The target was a DUF2384 domain-containing protein from Geoalkalibacter subterraneus.

Target sequence: MSVAEIIDYPQSLSDWVTTARSGIPRRVLDELAGLLGVKVADLAPQLHVSARTLNRYGADKLLPADLSERILIILRTYERAREVFGDPVKASAWLKRPNRVLGGQTPLDLLDTIFGTEQIMNLLGRIEHGVYS

Starting antibody Fv, numbered sequentially along each chain: VH: EVQLQESGPSLVKPSQTLSLTCSVTGDSVSTNRWSWIRKFPGNKLEYMGYIFLLGITGYHPSLKSRISITRDTSKNQHYLQLSSVTTEDTATYYCANNALRYWGEGTLVTVSA VL: DIVLTQSPATLSVTPGDSVSLSCRASQSIDSRLHWYQQKSHESPRLLIKYASTLQSGIPSRFSGSGSGTDFTLSINSVETEDFGMYFCQQNDEVPLTFGGGTKLEIK

Predicted structure:
Amino acid sequence: MSVAEIIDYPQSLSDWVTTARSGIPRRVLDELAGLLGVKVADLAPQLHVSARTLNRYGADKLLPADLSERILIILRTYERAREVFGDPVKASAWLKRPNRVLGGQTPLDLLDTIFGTEQIMNLLGRIEHGVYS
Amino acid sequence: EVQLQESGPSLVKPSQTLSLTCSVTGDSVSTNRWSWIRKFPGNKLEYMGYIFLLGITGYHPSLKSRISITRDTSKNQHYLQLSSVTTEDTATYYCANNALRYWGEGTLVTVSA
Amino acid sequence: DIVLTQSPATLSVTPGDSVSLSCRASQSIDSRLHWYQQKSHESPRLLIKYASTLQSGIPSRFSGSGSGTDFTLSINSVETEDFGMYFCQQNDEVPLTFGGGTKLEIK
Repeated sequence: MSVAEIIDYPQSLSDWVTTARSGIPRRVLDELAGLLGVKVADLAPQLHVSARTLNRYGADKLLPADLSERILIILRTYERAREVFGDPVKASAWLKRPNRVLGGQTPLDLLDTIFGTEQIMNLLGRIEHGVYS
Repeated sequence: EVQLQESGPSLVKPSQTLSLTCSVTGDSVSTNRWSWIRKFPGNKLEYMGYIFLLGITGYHPSLKSRISITRDTSKNQHYLQLSSVTTEDTATYYCANNALRYWGEGTLVTVSA
Repeated sequence: DIVLTQSPATLSVTPGDSVSLSCRASQSIDSRLHWYQQKSHESPRLLIKYASTLQSGIPSRFSGSGSGTDFTLSINSVETEDFGMYFCQQNDEVPLTFGGGTKLEIK
């Protein structure tokens, strides 16, 4: 099952808010890390928790709202990249690639703050519309 | 507003596979967690499992060897398959959204010879 | 699995009475407890989420309280449309679990 088939439905911010508040299962993080080609521990900075804290959650535990939201932000950014590049492998590679426009940081590095996330979403919008800087 | 409707056979023989479809309609069709729940005679509710973003599923441990929850995003449908059924699987089956706020009408499935 | 124990199993009351239904969790679930009503031949209806948040369209005679392991659903001045089954449900971990239910019936 491709990621496109999974996240093909129309979505609203209200749906993402409800999802974050309800909590997501810990195993969603494992799957996201797999799709990105990184270890779960590598995402700890973007999630604002230690790797030890992440390891204490069982796969079926519904995560706290703030942790769930940060995971969903990364997921939503991955989905946006997949939409722009039309290929999940290209999307994950782009997110991990050092980028001169970002001062040598990777797009994934910048997802540790809402401001960095906004930069990445704007950059993806520029790429989609042929206005790359 | 989201509306859910279960469909499938009302009678299934022991050892067969129970297959149900949940059709979803409404203003906004969520890609969040969609769940299957069943209500046994005697009013006991059991959460069977879910399908979530990225195709992630989670199943009740007692059902894990026999259950499959899948979906077809192009049809806005979710599917339940429960293999090797027995008379103990006789129940009313519901689909429900992520927060279990919206439930289908339920469909009674009887397992008998 | 988190076990939810509801009591009493049955409440027989006259319309106008005020009642309280109990739900006890086998471990702390903070406030991640929802209450549902199910009338005969109907689907469950969400009344209260997160222990105390009354859902839109639910009469104000319904209220919820509690946290940790002990939770209460209260109905002030029961009306004839309130008779039916009431279930609590935990949203702390999968599998989500339900209490055995309390039947509210007319005396």

All structures and binding outcomes were computed predictions, with no affinity measurements behind them.

For the first candidate, heavy-chain Y50V+N98Y, predicted affinity fell sharply relative to the starting design. Heavy-chain Y50 in CDR-H2 had rested against target P25, while N98 in CDR-H3 had grazed target T18, T19 and S22. The candidate could not be placed reliably on the target. Losing an aromatic ring against proline or crowding position 98 may have been responsible. The starting sequence remained the working design.

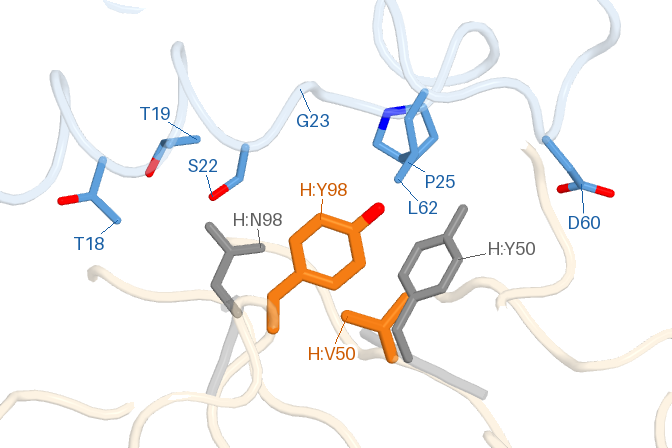
Heavy-chain Y50V+N98Y overlaid on the earlier pose near target T18, S22 and P25, with old side chains gray, new ones orange and target residues blue. These views use one predicted model apiece and draw its polar contacts as dashes; the discussion ignores those that don't recur across predictions.

The binder with heavy-chain V29M matched the working design in predicted affinity. Neither side chain at this CDR-H1 position made persistent contact with the target, which probably explained the tolerance. The substitution was not kept.

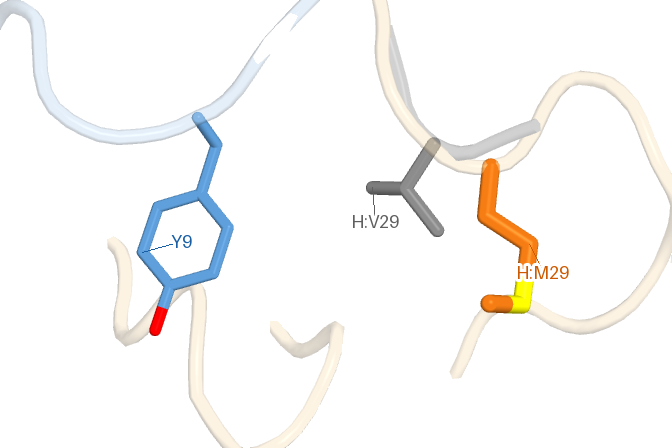
Heavy-chain V29M with target Y9.

Heavy-chain T31A brought no appreciable change in predicted binding and was set aside. The CDR-H1 threonine had lain against target Y9 and Q11 and hydrogen-bonded to Q11, whereas alanine only brushed target D8 and D15. The threonine's contacts therefore appeared to contribute little.

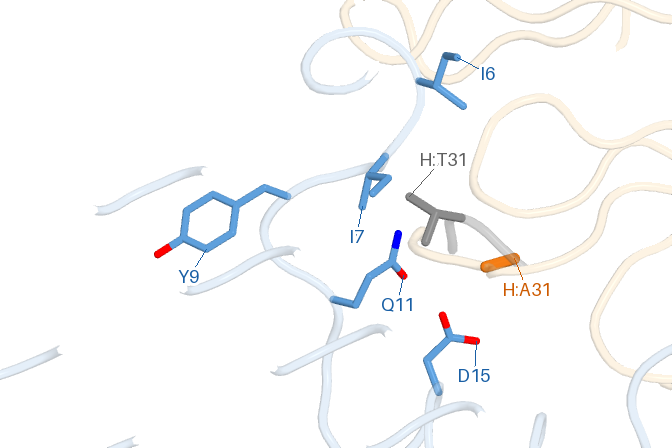
Heavy-chain T31A with target Y9, Q11 and D15.

For the light-chain D92N candidate, computed affinity stayed level. In CDR-L3, a salt bridge to target K61 became a hydrogen bond, and the backbone pairing with target L62 survived, although light-chain V94 lost its packing against that leucine. The negative charge seemed dispensable, but the working design was left unchanged.

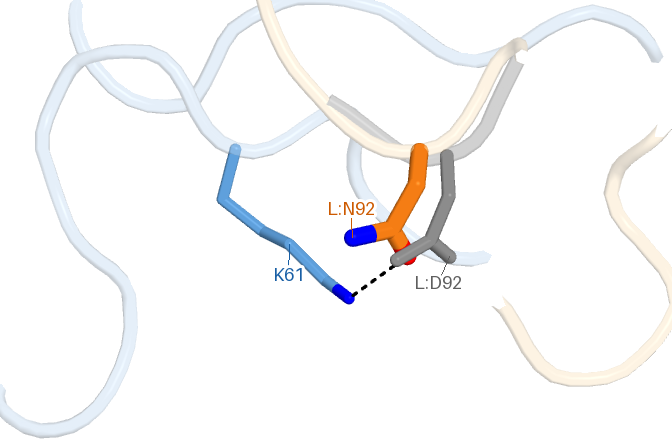
Light-chain D92N with target K61.

The binder with heavy-chain N32H + light-chain Y50E was predicted to match the working design. In CDR-H1, histidine gave up a hydrogen bond to target T19 but lay across target Q11, D15, W16 and T19, and heavy-chain N98 gained contact with target T18. In CDR-L2, glutamate lost the tyrosine's hydrogen bond to the target R21 backbone. A gain may have offset a loss, or both may have mattered little. Neither substitution was retained.

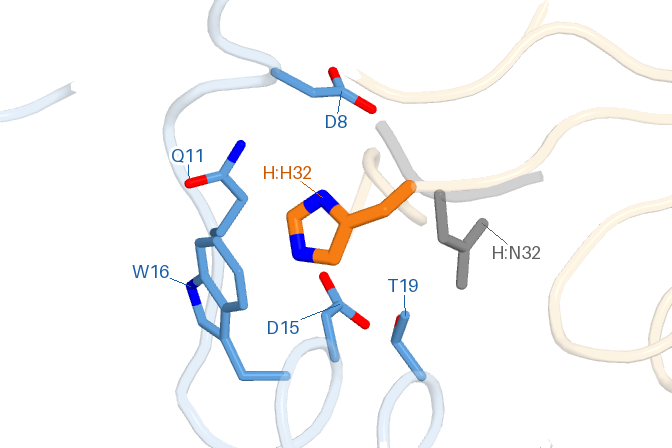
Heavy-chain N32H with target Q11, D15, W16 and T19.

Heavy-chain N32I+L53Y + light-chain D92T improved predicted binding and became the working design. Heavy-chain I32 exchanged the hydrogen bond to target T19 for packing across target D15, W16 and T19. In CDR-H2, Y53 kept the leucine's contacts with target W16 and L75 and also reached target Y9 and E79. Light-chain T92 preserved the backbone bond to target L62 without the salt bridge. Light-chain R32 no longer sat near the like charge of target K61, and both it and light-chain N91 gained hydrogen bonds to target S22. Fuller burial of the nonpolar surface around target W16 was a plausible cause, although no substitution could be credited individually.

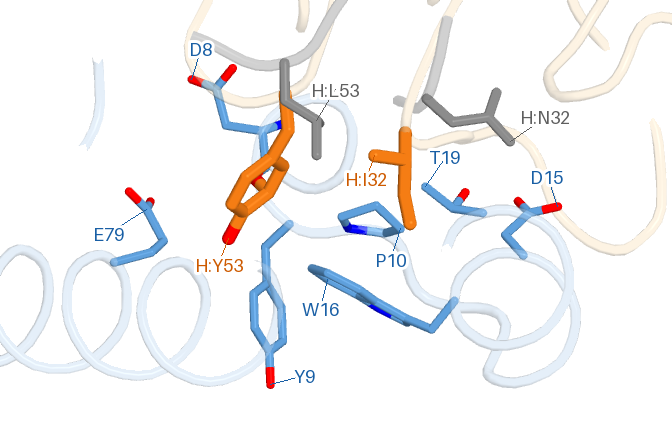
Heavy-chain N32I+L53Y with target Y9, D15, W16, T19 and E79.

For heavy-chain T57E + light-chain V94R, predicted affinity dropped steeply, and the pair was discarded. Heavy-chain T57 in CDR-H2 had only skimmed target R27, whereas light-chain V94 in CDR-L3 had held target D60 through packing and a backbone hydrogen bond. The new charges looked complementary to those neighbours, yet no dependable binding geometry emerged, leaving the cause unresolved.

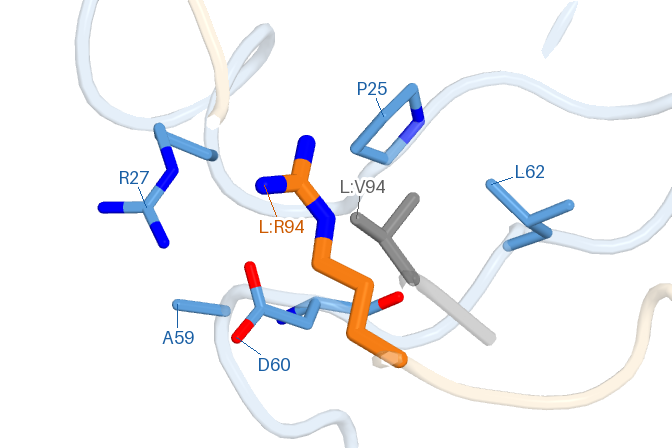
Light-chain V94R overlaid on the earlier pose near target R27, D60 and L62.

The binder with heavy-chain S30T+T31I+Y53V roughly equalled the working design in computed affinity and was not adopted. Valine kept only target L75 among the tyrosine's partners. Meanwhile, heavy-chain T30 met target S12, heavy-chain I31 remained peripheral, and heavy-chain F52 and L54 gained contacts with target P25 and R82, respectively. These additions may have compensated for the smaller side chain at position 53.

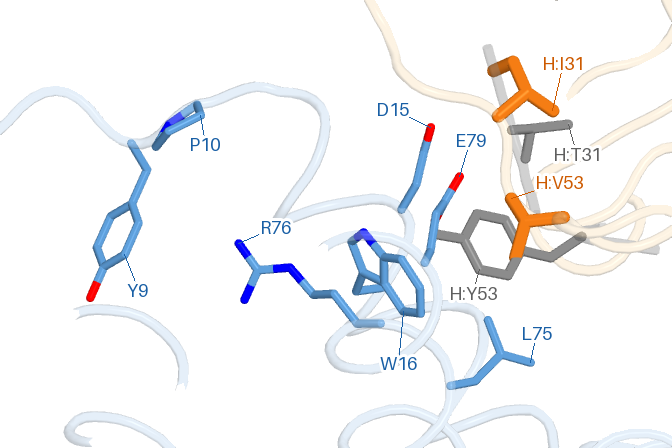
Heavy-chain T31I+Y53V with target D15, W16, L75 and E79.

Heavy-chain Y53I + light-chain N91G+V94F was a regression in predicted binding and was dropped. Isoleucine retained target W16 and L75 but not Y9 or E79, glycine lost the hydrogen bonds to target S22, and phenylalanine merely reproduced the valine's contacts with target D60. The binder also shifted on the target, with heavy-chain L54 meeting target L35 and R82, so the loss could not be traced to one site.

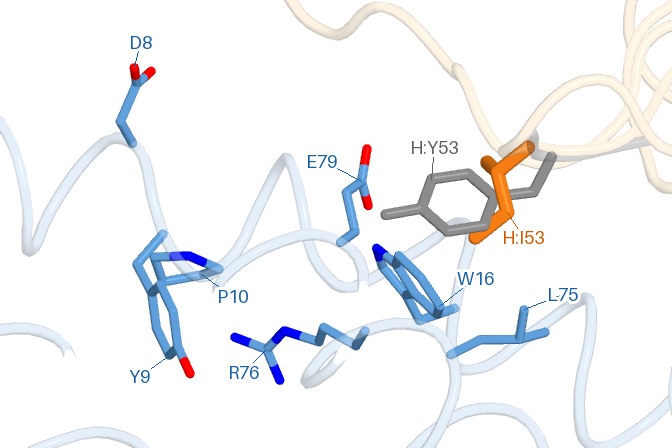
Heavy-chain Y53I with target Y9, W16, L75 and E79.

For heavy-chain I32N+Y53F + light-chain V94L, modelled affinity fell far below that of the working design, which was retained. The restored asparagine made only glancing contact with target D15 and T19, and phenylalanine settled against target P10, L72 and L75, so neither position covered target W16. Light-chain L94 added packing with target P25 and L62, while light-chain N91 lost a hydrogen bond to target S22. Uncovering the tryptophan may have outweighed the added packing.

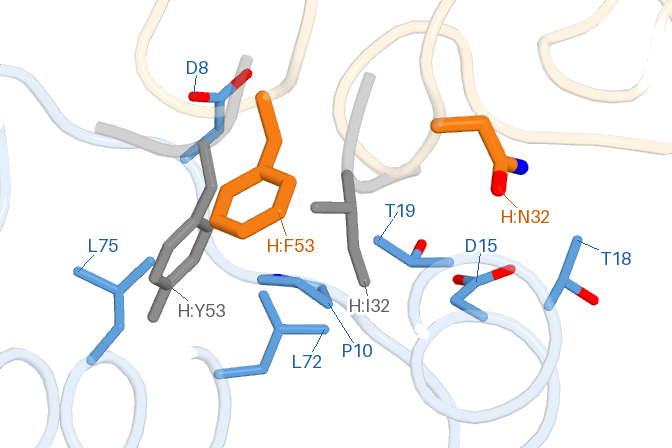
Heavy-chain I32N+Y53F with target P10, D15, T19, L72 and L75.

The binder with heavy-chain Y53F+I56L was predicted to underperform the working design and was not kept. Phenylalanine still met target W16, L75 and E79 but no longer Y9. Leucine, also in CDR-H2, touched target V28 and E31 as isoleucine had, and light-chain V94 lost its packing against target D60. Either the missing hydroxyl or the altered branching could have loosened the fit.

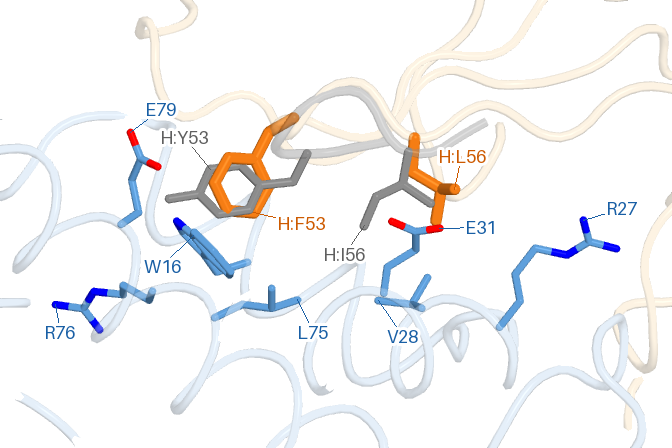
Heavy-chain Y53F+I56L with target W16, V28, E31, L75 and E79.

Heavy-chain R33M + light-chain N91G was an improvement in predicted binding, and both substitutions were carried forward. The CDR-H1 arginine had hovered near target S22, G23, P25 and L62, whereas methionine packed against P25. Glycine again gave up the hydrogen bonds to target S22. An uncharged side chain probably suited this patch, which offered arginine no acidic partner, but the two substitutions were not separated.

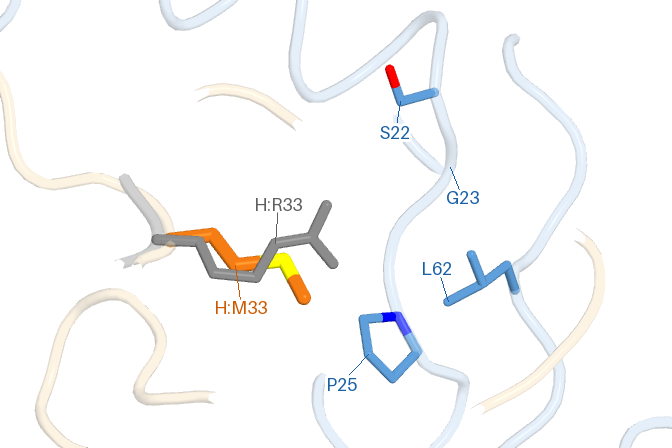
Heavy-chain R33M with target S22, G23, P25 and L62.

For heavy-chain S30Y+L54K, predicted affinity held level, and the working design stood. Tyrosine traded the serine's hydrogen bonds to target Q11 and D15 for contact with target S12. Lysine replaced packing against target L75 and Y78 with a salt bridge to target E79, but lay near the positive charge of target R82. Heavy-chain Y53 also lost contact with target W16. Repulsion and lost contacts may have cancelled any benefit from the salt bridge.

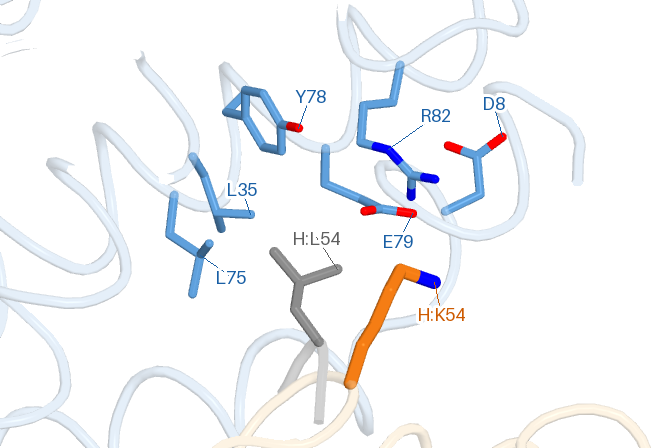
Heavy-chain L54K with target L75, Y78, E79 and R82.

The binder with heavy-chain I56F was predicted to outbind the working design and replaced it. Phenylalanine kept the contacts with target V28 and E31 and extended to target R27, suggesting that a broad ring covered this helix better than a branched aliphatic group. Elsewhere, heavy-chain I32 and Y53 both reached target P10, and Y53 formed a hydrogen bond to target E79, although heavy-chain S30, F52 and L54 each lost some packing. The gain belonged to this one substitution, but may have arisen partly through those adjustments.

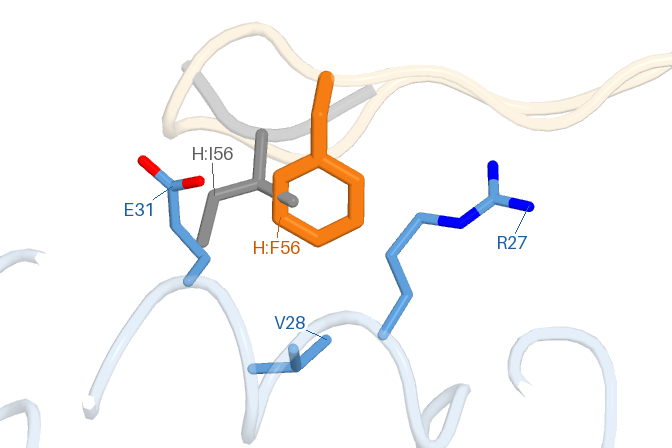
Heavy-chain I56F with target R27, V28 and E31.

Heavy-chain I32N+Y53P+A99G was a severe regression in predicted binding and was rejected. Heavy-chain I32 and Y53 had jointly covered target P10 and W16, and A99 in CDR-H3 had rested on target S22. Modelling gave no trustworthy complex. Stripping away this packing was a likely cause, and proline and glycine may also have disturbed the shapes of their loops.

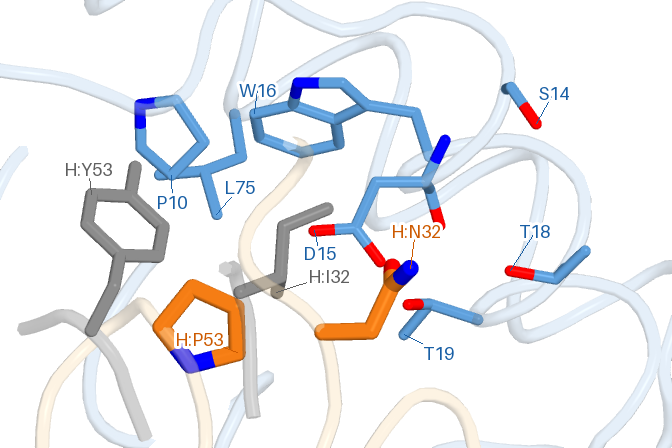
Heavy-chain I32N+Y53P overlaid on the earlier pose near target P10, D15, W16 and L75.

For heavy-chain Y50Q+N98R, computed affinity fell sharply, and neither substitution was kept. Glutamine lost the ring's contact with target P25, while arginine left target T18 for target S22 and the G23 backbone. The binder moved, breaking the hydrogen bond from heavy-chain Y53 to target E79 and separating light-chain R32 from target L62. As in the first candidate, positions 50 and 98 changed together, so lost aromatic packing could not be distinguished from excess bulk.

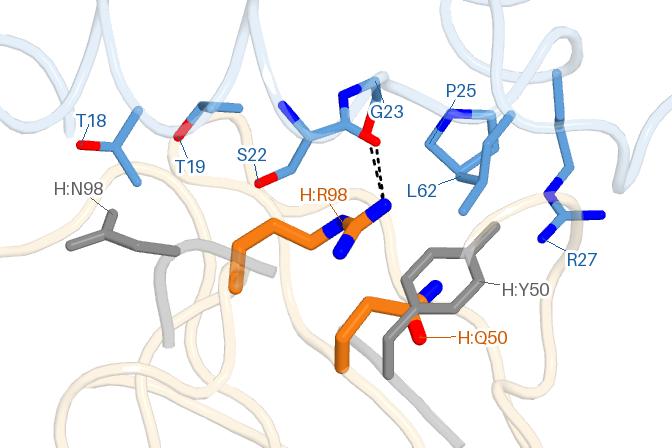
Heavy-chain Y50Q+N98R with target T18, S22, G23 and P25.

The best design overall carried heavy-chain N32I+R33M+L53Y+I56F and light-chain N91G+D92T. It was predicted to bind far better than the starting antibody, through a confidently modelled interface.

Final sequence: VH: EVQLQESGPSLVKPSQTLSLTCSVTGDSVSTIMWSWIRKFPGNKLEYMGYIFYLGFTGYHPSLKSRISITRDTSKNQHYLQLSSVTTEDTATYYCANNALRYWGEGTLVTVSA VL: DIVLTQSPATLSVTPGDSVSLSCRASQSIDSRLHWYQQKSHESPRLLIKYASTLQSGIPSRFSGSGSGTDFTLSINSVETEDFGMYFCQQGTEVPLTFGGGTKLEIK

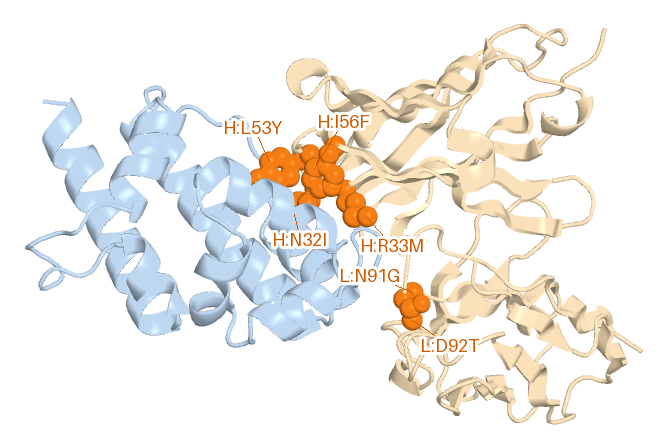
The final complex, with the target pale blue, the binder pale orange and side chains that differ from the start as orange spheres.

Taken together, the predictions favored an interface carried by nonpolar and aromatic heavy-chain residues. Isoleucine at 32 and tyrosine at 53 covered the surface around target W16, with the tyrosine also bonding to target E79, although valine at 53 was tolerated in one combination. Heavy-chain methionine at 33 and tyrosine at 50 met target P25, phenylalanine at 56 lay along target R27, V28 and E31, and heavy-chain F52 and L54 packed around target L75. The light chain contributed mainly hydrogen bonds to the target backbone, from R32, Y50, T92 and V94, and needed neither a charge at 92 nor a side chain at 91.

The predictions gave no advantage to the candidate that added a salt bridge at heavy-chain 54. They disfavored combinations that returned asparagine to heavy-chain 32, placed phenylalanine, isoleucine or proline at heavy-chain 53, removed the ring at heavy-chain 50 while enlarging 98, or introduced charges at heavy-chain 57 and light-chain 94.